# Mutating a minibinder against a bacterial lyase

The target is a bacterial lyase, possibly a single domain of it: MVDTDGRPWATLFGSNMIATVDPNTMILRQIETPNTDSRIRRIVVTSDGAVWYVDYQQGALGRYDPTTGDVSEWPAPSAAGSRPYGMAVDDRDRVWFVETGPSPNLFVGFDTVSETFVAQSAIPSGGGSVRHMVYHQATQSVWFGTDSNMLGRASLP

The starting minibinder is: GPSRKLFIKIIDLVKSKVKKLTWDEFIKEVYEIADSFEEDFEDEDDFEDQYEEVLEIAIFFWNRR

In silico complex, binder last:
């Protein structure tokens, strides 16, 4: 995932960190998330340059603001049972993710402007987990693969 | 994603060699490094995520060389 300043971001396995590298200087930057018992799965970037992530272990949505250095987190709707994974951002700066803990999986929306959860619905995941999502602007929808080799679509309100 | 140690090794490869290798040579070295960390992951999802993010990082720097 590349931020609004052209920096690539990665999740660091086995740590409570996200990292970036300045592609001009090659200097590494590591950002600690608040809980040392974390498992960060995905990153998206909103149009304001904020870096959003999901913590599979804690069941949280997080935001890093690179201009202030602030990190904020919100419990996912399913809390400790959430196991959030697949993640996308739309052209209205709404963050969408899938809770893979529930069966069926739950598709969740968060409005980054109001800082509130705005949608929650079941996804027919075929008993597996939705680990990847992509936003398609022309249809205002999120597309995802299922463990049953099916392609799913969620139209966004 | 990659462990911190794997991430650093990929960045070191980019710094030292990305402008000196062909695509085939570069991506081969990327996978050889990633394969040496195969035992760091706890499950199949961690394994897949590690390789996917390593590849995304490698492609990003390849396109900027």
């Amino acid at each position: 995932m590349v931020d609004t300043d052209g920096r690539p971001w990665a999740t660091l396995f086995g740590s409570n960190m996200i990292a970036t590298v300045d592609p001009n200087t090659m200097i590494l930057r590591q950002i600690e998330t608040p809980n040392t018992d974390s498992r960060i799965r995905r990153i998206v970037v909103t149009s304001d340059g904020a870096v959003w992530y999901v913590d599979y272990q804690q069941g949280a949505l997080g935001r890093y603001d690179p201009t202030t250095g602030d990190v904020s987190e919100w419990p996912a709707p399913s809390a400790a049972g959430s196991r959030p994974y697949g993640m996308a951002v739309d052209d209205r700066d709404r963050v969408w993710f899938v809770e893979t803990g529930p069966s069926p999986n739950l598709f969740v929306g968060f409005d980054t402007v109001s800082e509130t959860f705005v949608a929650q619905s079941a996804i027919p995941s075929g008993g597996g987990s939705v680990r990847h999502m992509v936003y398609h602007q022309a249809t205002q929808s999120v597309w995802f693969g299922t463990d049953s080799n099916m392609l799913g679509r969620a139209s966004l309100p | 994603g990659p462990s911190r140690k794997l991430f650093i090794k990929i960045i070191d490869l980019v710094k030292s060699k990305v402008k000196k290798l062909t695509w085939d040579e570069f991506i081969k070295e990327v996978y050889e490094i990633a394969d040496s960390f195969e035992e760091d992951f706890e499950d199949e999802d961690d394994f897949e995520d590690q390789y996917e993010e390593v590849l995304e990082i490698a492609i990003f720097f390849w396109n900027r060389r």

All structures and binding outcomes here come from computation, and none has been measured.

## Glu52 to Pro and Arg64 to Leu

In the binder's third helix, Glu52 hydrogen-bonds to target His132, while Arg64 rests on target Pro23 and hydrogen-bonds to Asn24. Judged against the starting sequence, this mutant has greatly diminished predicted binding. Leu64 still meets Pro23, but both hydrogen bonds vanish, and proline may strain the helix. The start remains the parent sequence, the best so far.

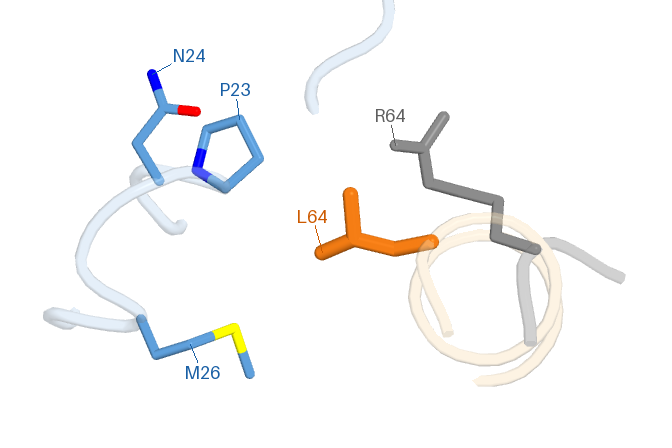
Arg64 to Leu near target Pro23, Asn24 and Met26, with the old side chain gray, the new orange and target residues blue. Throughout, dashed lines are the polar contacts of just the one model drawn; the text counts only contacts that most of the models share.

## Arg4 to Ser

Arg4, in the binder's first helix, lies against target Leu12 and Gln30, hydrogen-bonding to the latter. The binder with Ser4 should bind more avidly, and it becomes the parent sequence. Serine keeps the Gln30 bond. Binder Gly1 and Pro2 release target Thr11 and Phe13, while binder Ser3 engages Leu12 and the Phe13 backbone. The smaller side chain may let the N-terminus settle differently.

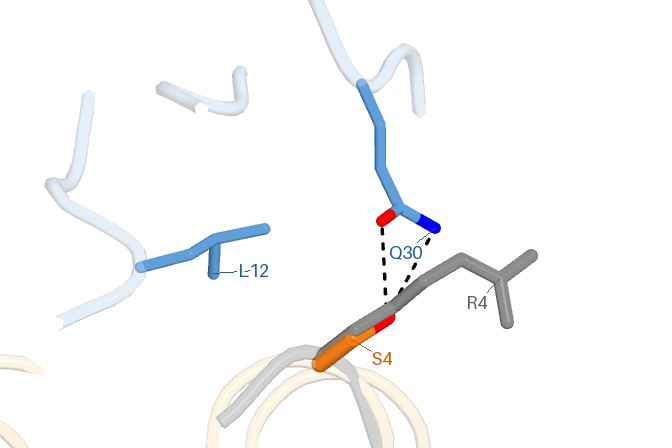
Arg4 to Ser beside target Leu12 and Gln30.

## Asp49 to Glu

Binder Asp49, in helix 3, touches target Phe13, forms a salt bridge with Arg42 and hydrogen-bonds to Tyr85. Introduced into the parent sequence, glutamate produces a large predicted loss in binding. It keeps both polar interactions but leaves Phe13, and the binder's N-terminus reverts to its original contacts. The extra length seems to fit poorly in this sequence.

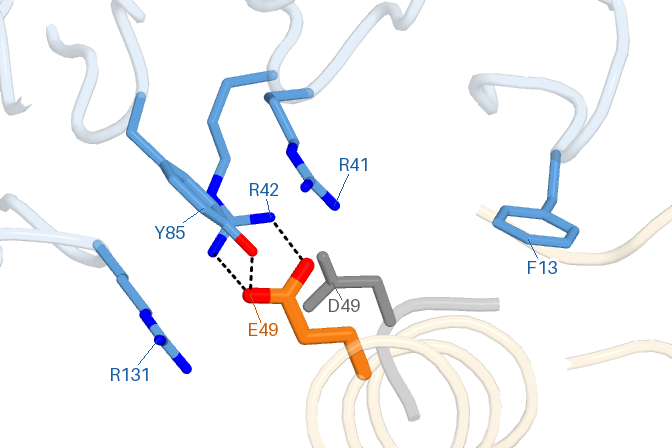
Asp49 to Glu among target Phe13, Arg41, Arg42, Tyr85 and Arg131.

## Ser4 to Pro and Ile11 to Asn

Binder Ser4 bonds to target Gln30, and binder Ile11 sits against target Val21. Our calculations indicate that these mutations strongly disfavor complex formation. The binder shifts, with Pro4 on target Leu12 and Asn11 only grazing target Met26. Losing either the hydrogen bond or the hydrophobic contact could be responsible.

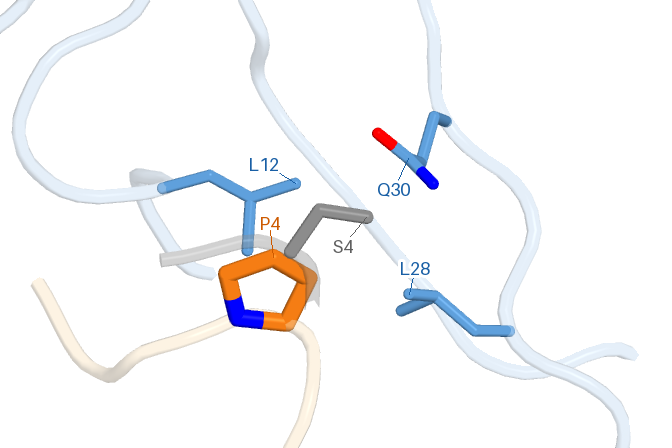
Ser4 to Pro near target Leu12, Leu28 and Gln30.

## Asp40 to Glu

Asp40, in binder helix 2, has no lasting target contact. Judged against the parent sequence, glutamate confers essentially no change in predicted binding and is not kept. It finds no steady partner either, which probably explains the tie.

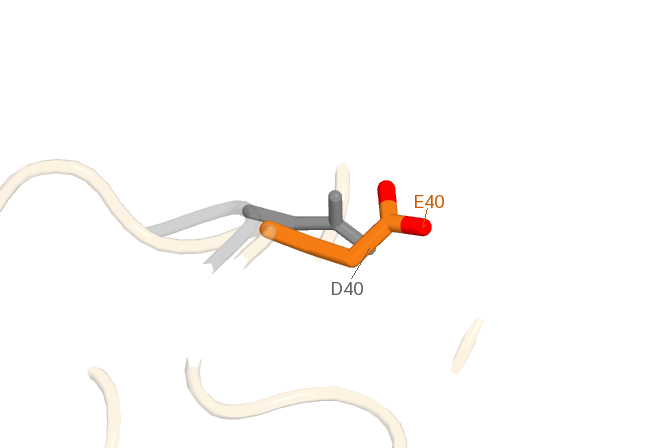
Asp40 to Glu, with no target residue close enough to draw.

## Phe61 to Trp and Arg64 to Tyr

Binder Phe61 nestles among target Pro8, Val21, Pro23 and Met26, while binder Arg64 meets Pro23 and Asn24. This mutant should bind far less avidly than the parent sequence. The new rings keep those partners, but binder Val14 leaves Met26 and the N-terminal contacts revert. Added bulk may disturb how the binder sits.

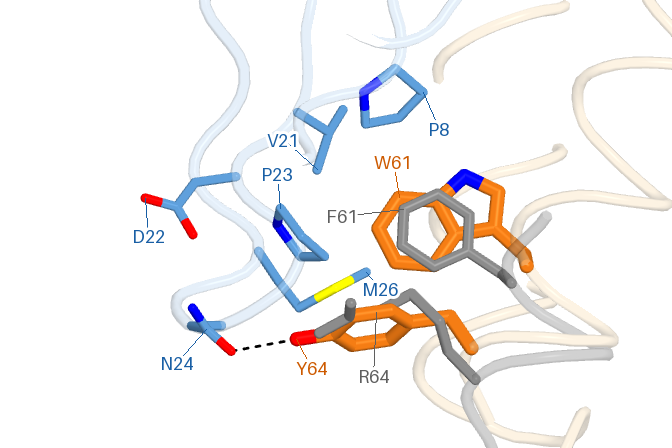
Phe61 to Trp and Arg64 to Tyr near target Pro8, Val21, Pro23, Asn24 and Met26.

## Ile57 to Val and Phe61 to Met

Binder Ile57 covers target Pro8 and Ala10, beside the patch under binder Phe61. Introduced together, these mutations produce no net change in modelled binding and are left behind. Val57 loses Ala10 and Met61 loses target Met26, while binder Ile11 gains target Leu28. Enough hydrophobic contact apparently survives.

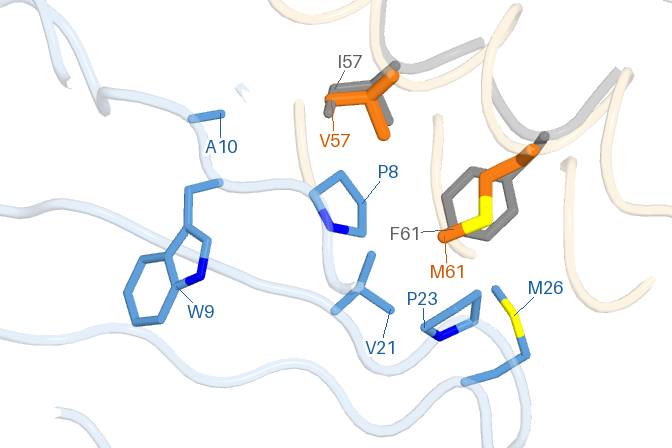
Ile57 to Val and Phe61 to Met near target Pro8, Ala10, Val21, Pro23 and Met26.

## Ser4 to Thr

Binder Ser4 hydrogen-bonds to target Gln30. Our calculations indicate that threonine strongly disfavors complex formation. The bond persists, but binder Ser3 and Phe7 leave target Leu12 as the N-terminus reverts. Threonine's branched side chain may be awkward at this end of the helix.

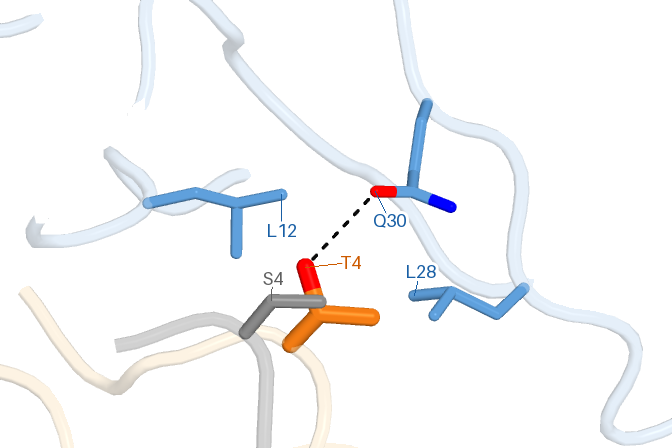
Ser4 to Thr beside target Leu12, Leu28 and Gln30.

## Ile11 to Ser and Gln50 to Ser

Binder Ile11 contacts target Val21, while binder Gln50 touches target Phe13 and hydrogen-bonds to the backbone of Thr11 and Phe13. Judged against the parent sequence, the pair confers much weaker predicted binding. Ser11 bonds to the backbone of target Met26, but Ser50 hardly reaches Phe13. Serine is probably too short to do either original job, though the two effects cannot be separated.

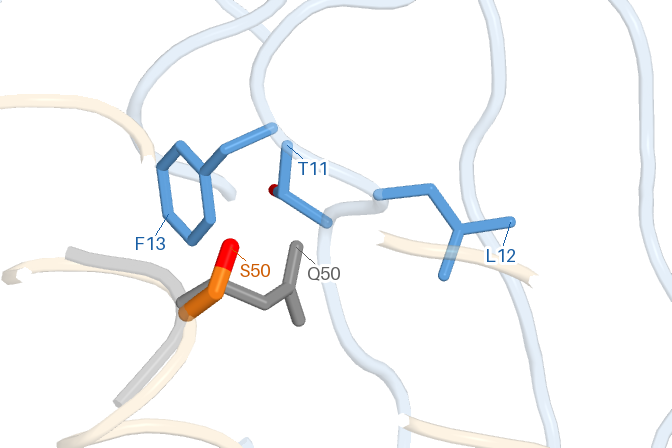
Gln50 to Ser beside target Thr11, Leu12 and Phe13.

## Asp45 to Tyr

Binder Asp45, early in helix 3, forms a salt bridge with target Arg131. The binder with Tyr45 should bind far less avidly than the parent sequence. Tyrosine lies against target Tyr85 and Arg131 and bonds to Asp147, yet binder Ser3 and Phe7 lose target Leu12. Accommodating the ring may cost more elsewhere than it gains locally.

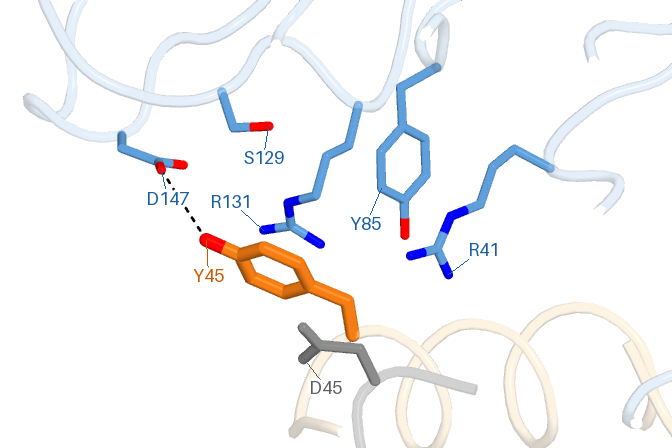
Asp45 to Tyr among target Arg41, Tyr85, Ser129, Arg131 and Asp147.

## Ser3 to Ala and Asp49 to Glu

Binder Ser3 touches target Leu12 and bonds to the Phe13 backbone, while binder Asp49 engages target Phe13, Arg42 and Tyr85. Introduced together, these mutations produce a predicted gain in binding, giving a new parent sequence. Ala3 retains only Leu12. Glu49 keeps both polar interactions and rests against both Phe13 and Tyr85. Since Glu49 alone fared badly, its effect appears to depend on position 3, although Ala3 has not been tried alone.

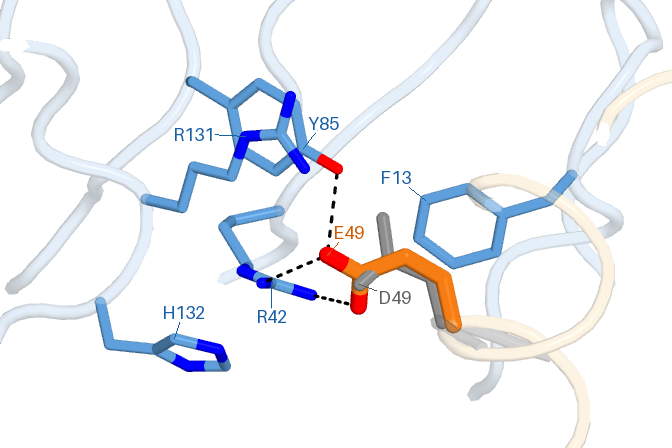
Asp49 to Glu among target Phe13, Arg42, Tyr85, Arg131 and His132.

## Asp45 to Ile and Ile57 to Leu

Binder Asp45 pairs with target Arg131, and binder Ile57 covers target Pro8 and Ala10. Our calculations indicate that this mutant is neutral toward complex formation, so it is not adopted. The salt bridge disappears and Leu57 keeps only Pro8, but binder Phe7 picks up Ala10, perhaps compensating.

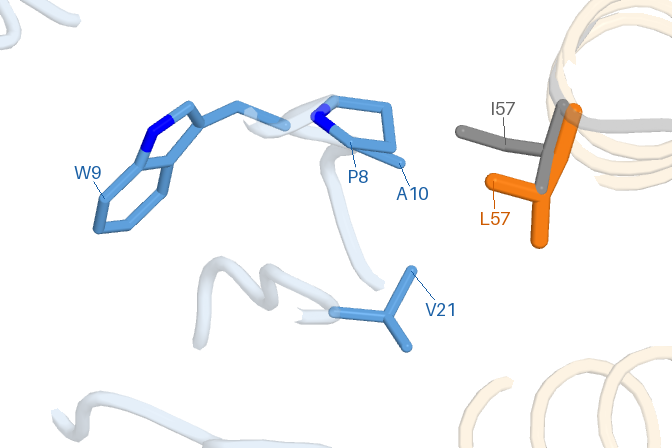
Ile57 to Leu near target Pro8, Trp9, Ala10 and Val21.

## Gln50 to Phe

Binder Gln50 hydrogen-bonds to the target backbone at Thr11 and Phe13. Judged against the parent sequence, phenylalanine confers sharply diminished predicted binding. The binder can no longer be placed reliably, so its contacts are unknown. A likely cause is that the bulky ring cannot replace the amide's hydrogen bonds.

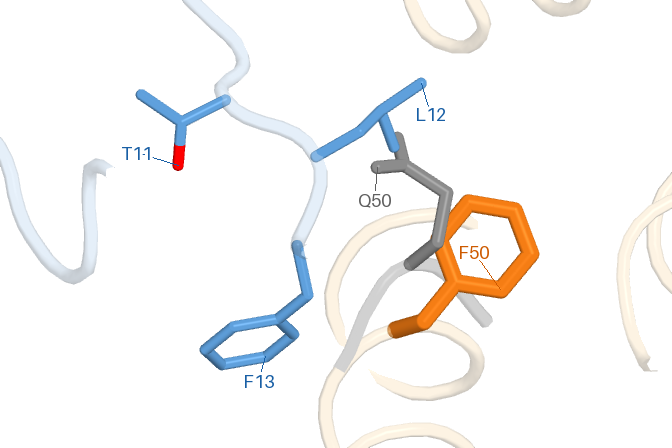
Gln50 to Phe with target Thr11, Leu12 and Phe13.

## Ile8 to Ala and Glu49 to Leu

Binder Ile8 only brushes target Leu28 and Gln30, whereas binder Glu49 engages target Phe13, Arg42 and Tyr85. This mutant should bind less avidly than the parent sequence. Ala8 stays peripheral, Leu49 retains only Phe13, and binder Asp45 and Asp46 lose their salt bridges too. Disruption of this charged cluster is plausibly the cost, though Ala8 may contribute.

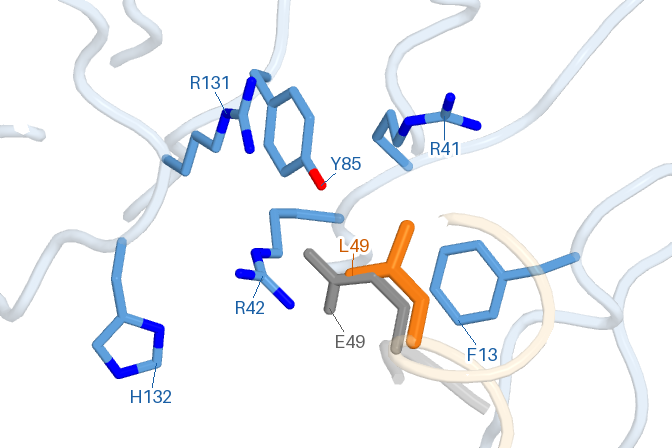
Glu49 to Leu among target Phe13, Arg41, Arg42, Tyr85, Arg131 and His132.

## Ile8 to Tyr

Binder Ile8 sits just within reach of target Leu28 and Gln30. Introduced into the parent sequence, tyrosine produces no net change in computed binding and is not retained. It makes fuller contact with Leu28, which seems to add little at this edge.

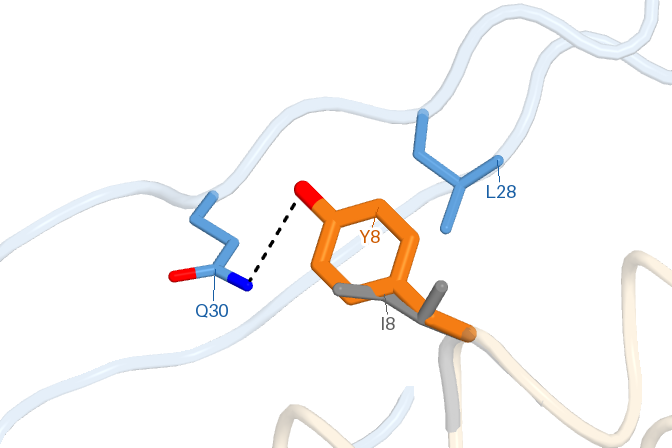
Ile8 to Tyr beside target Leu28 and Gln30.

## Asp45 to Lys

Binder Asp45 offers a negative charge to target Arg131. Our calculations indicate that lysine is neutral toward complex formation, and the parent sequence stands. Lys45 lies against Arg131 despite their like charges, suggesting that this salt bridge is dispensable.

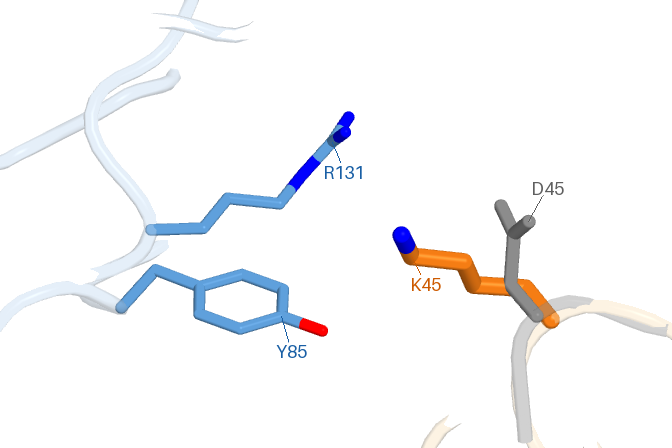
Asp45 to Lys beside target Tyr85 and Arg131.

## Ile57 to Leu

Binder Ile57, which touches target Pro8 and Ala10, now changes alone. Judged against the parent sequence, leucine confers no appreciable change in predicted binding and is not kept. It gives up Ala10, binder Phe7 trades target Val21 for Ala10, and binder Glu53 loses its bond to target Thr11. These adjustments appear to balance out.

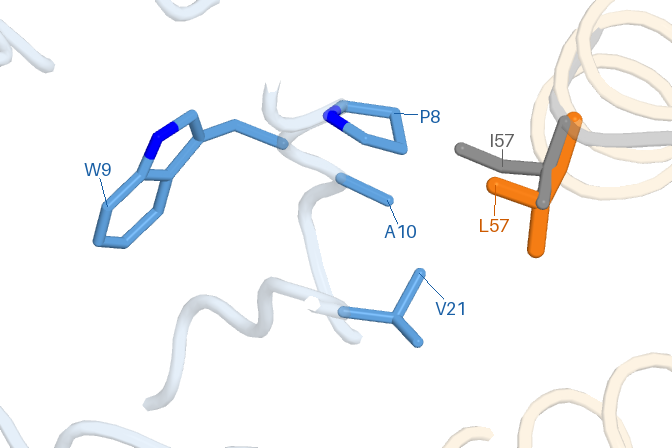
Ile57 to Leu beside target Pro8, Trp9, Ala10 and Val21.

## Ala3 to Phe and Lys15 to Ala

In binder helix 1, Ala3 touches target Leu12 and Lys15 touches target Met26. This mutant should bind far less avidly than the parent sequence. Phe3 spreads across target Leu12, Phe13 and Gly14, and Ala15 still meets Met26. However, binder Asp46 loses target Arg41 and binder Phe60 loses target Pro23. The large ring may unseat the binder, but neither mutation is tested alone.

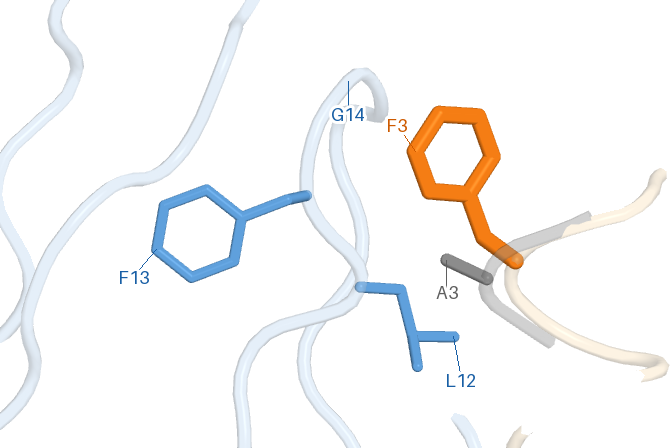
Ala3 to Phe beside target Leu12, Phe13 and Gly14.

## What this target wants

The best design carries Ser3 to Ala, Arg4 to Ser and Asp49 to Glu. It is predicted to bind far better than the start, with a confidently modelled interface.

Its sequence is: GPASKLFIKIIDLVKSKVKKLTWDEFIKEVYEIADSFEEDFEDEDDFEEQYEEVLEIAIFFWNRR

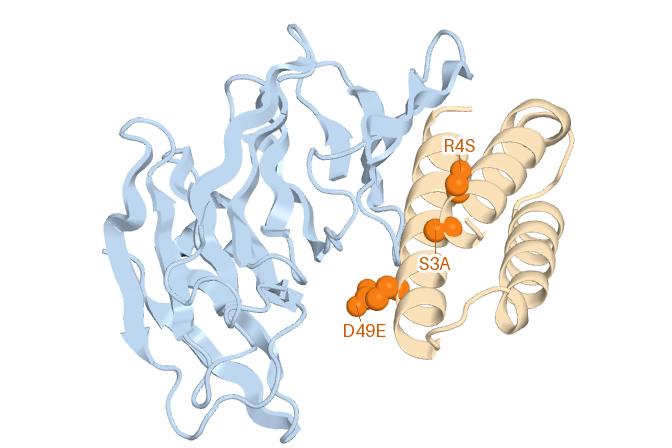
The final complex, with the target pale blue, the binder pale orange and mutated side chains as orange spheres.

The predictions favor an interface built from binder helices 1 and 3. Helix 1 does best beginning with small residues: Ala3 against target Leu12, and Ser4 bonded to target Gln30. Hydrophobic binder residues Phe7, Ile11, Val14, Ile57, Phe60 and Phe61 cover the target surface around Pro8, Val21, Pro23 and Met26, with some tolerance for conservative swaps at 57 and 61.

The polar part of helix 3 favors Gln50, whose amide reaches the target backbone at Thr11 and Phe13, and an acid at 49 facing target Arg42 and Tyr85. Glutamate is favored there alongside Ala3, but not Ser3. Binder Asp46 pairs with target Arg41, though it is never varied. Binder positions 8, 40 and 45 offer no predicted gain from the substitutions tried.

The predictions argue against Thr4, Tyr45 and Phe50 in the binder. Double mutants also suggest avoiding helix prolines, polar residues at 11, and larger rings at 3, 61 and 64. Extra local contacts are a poor guide when established ones are lost elsewhere.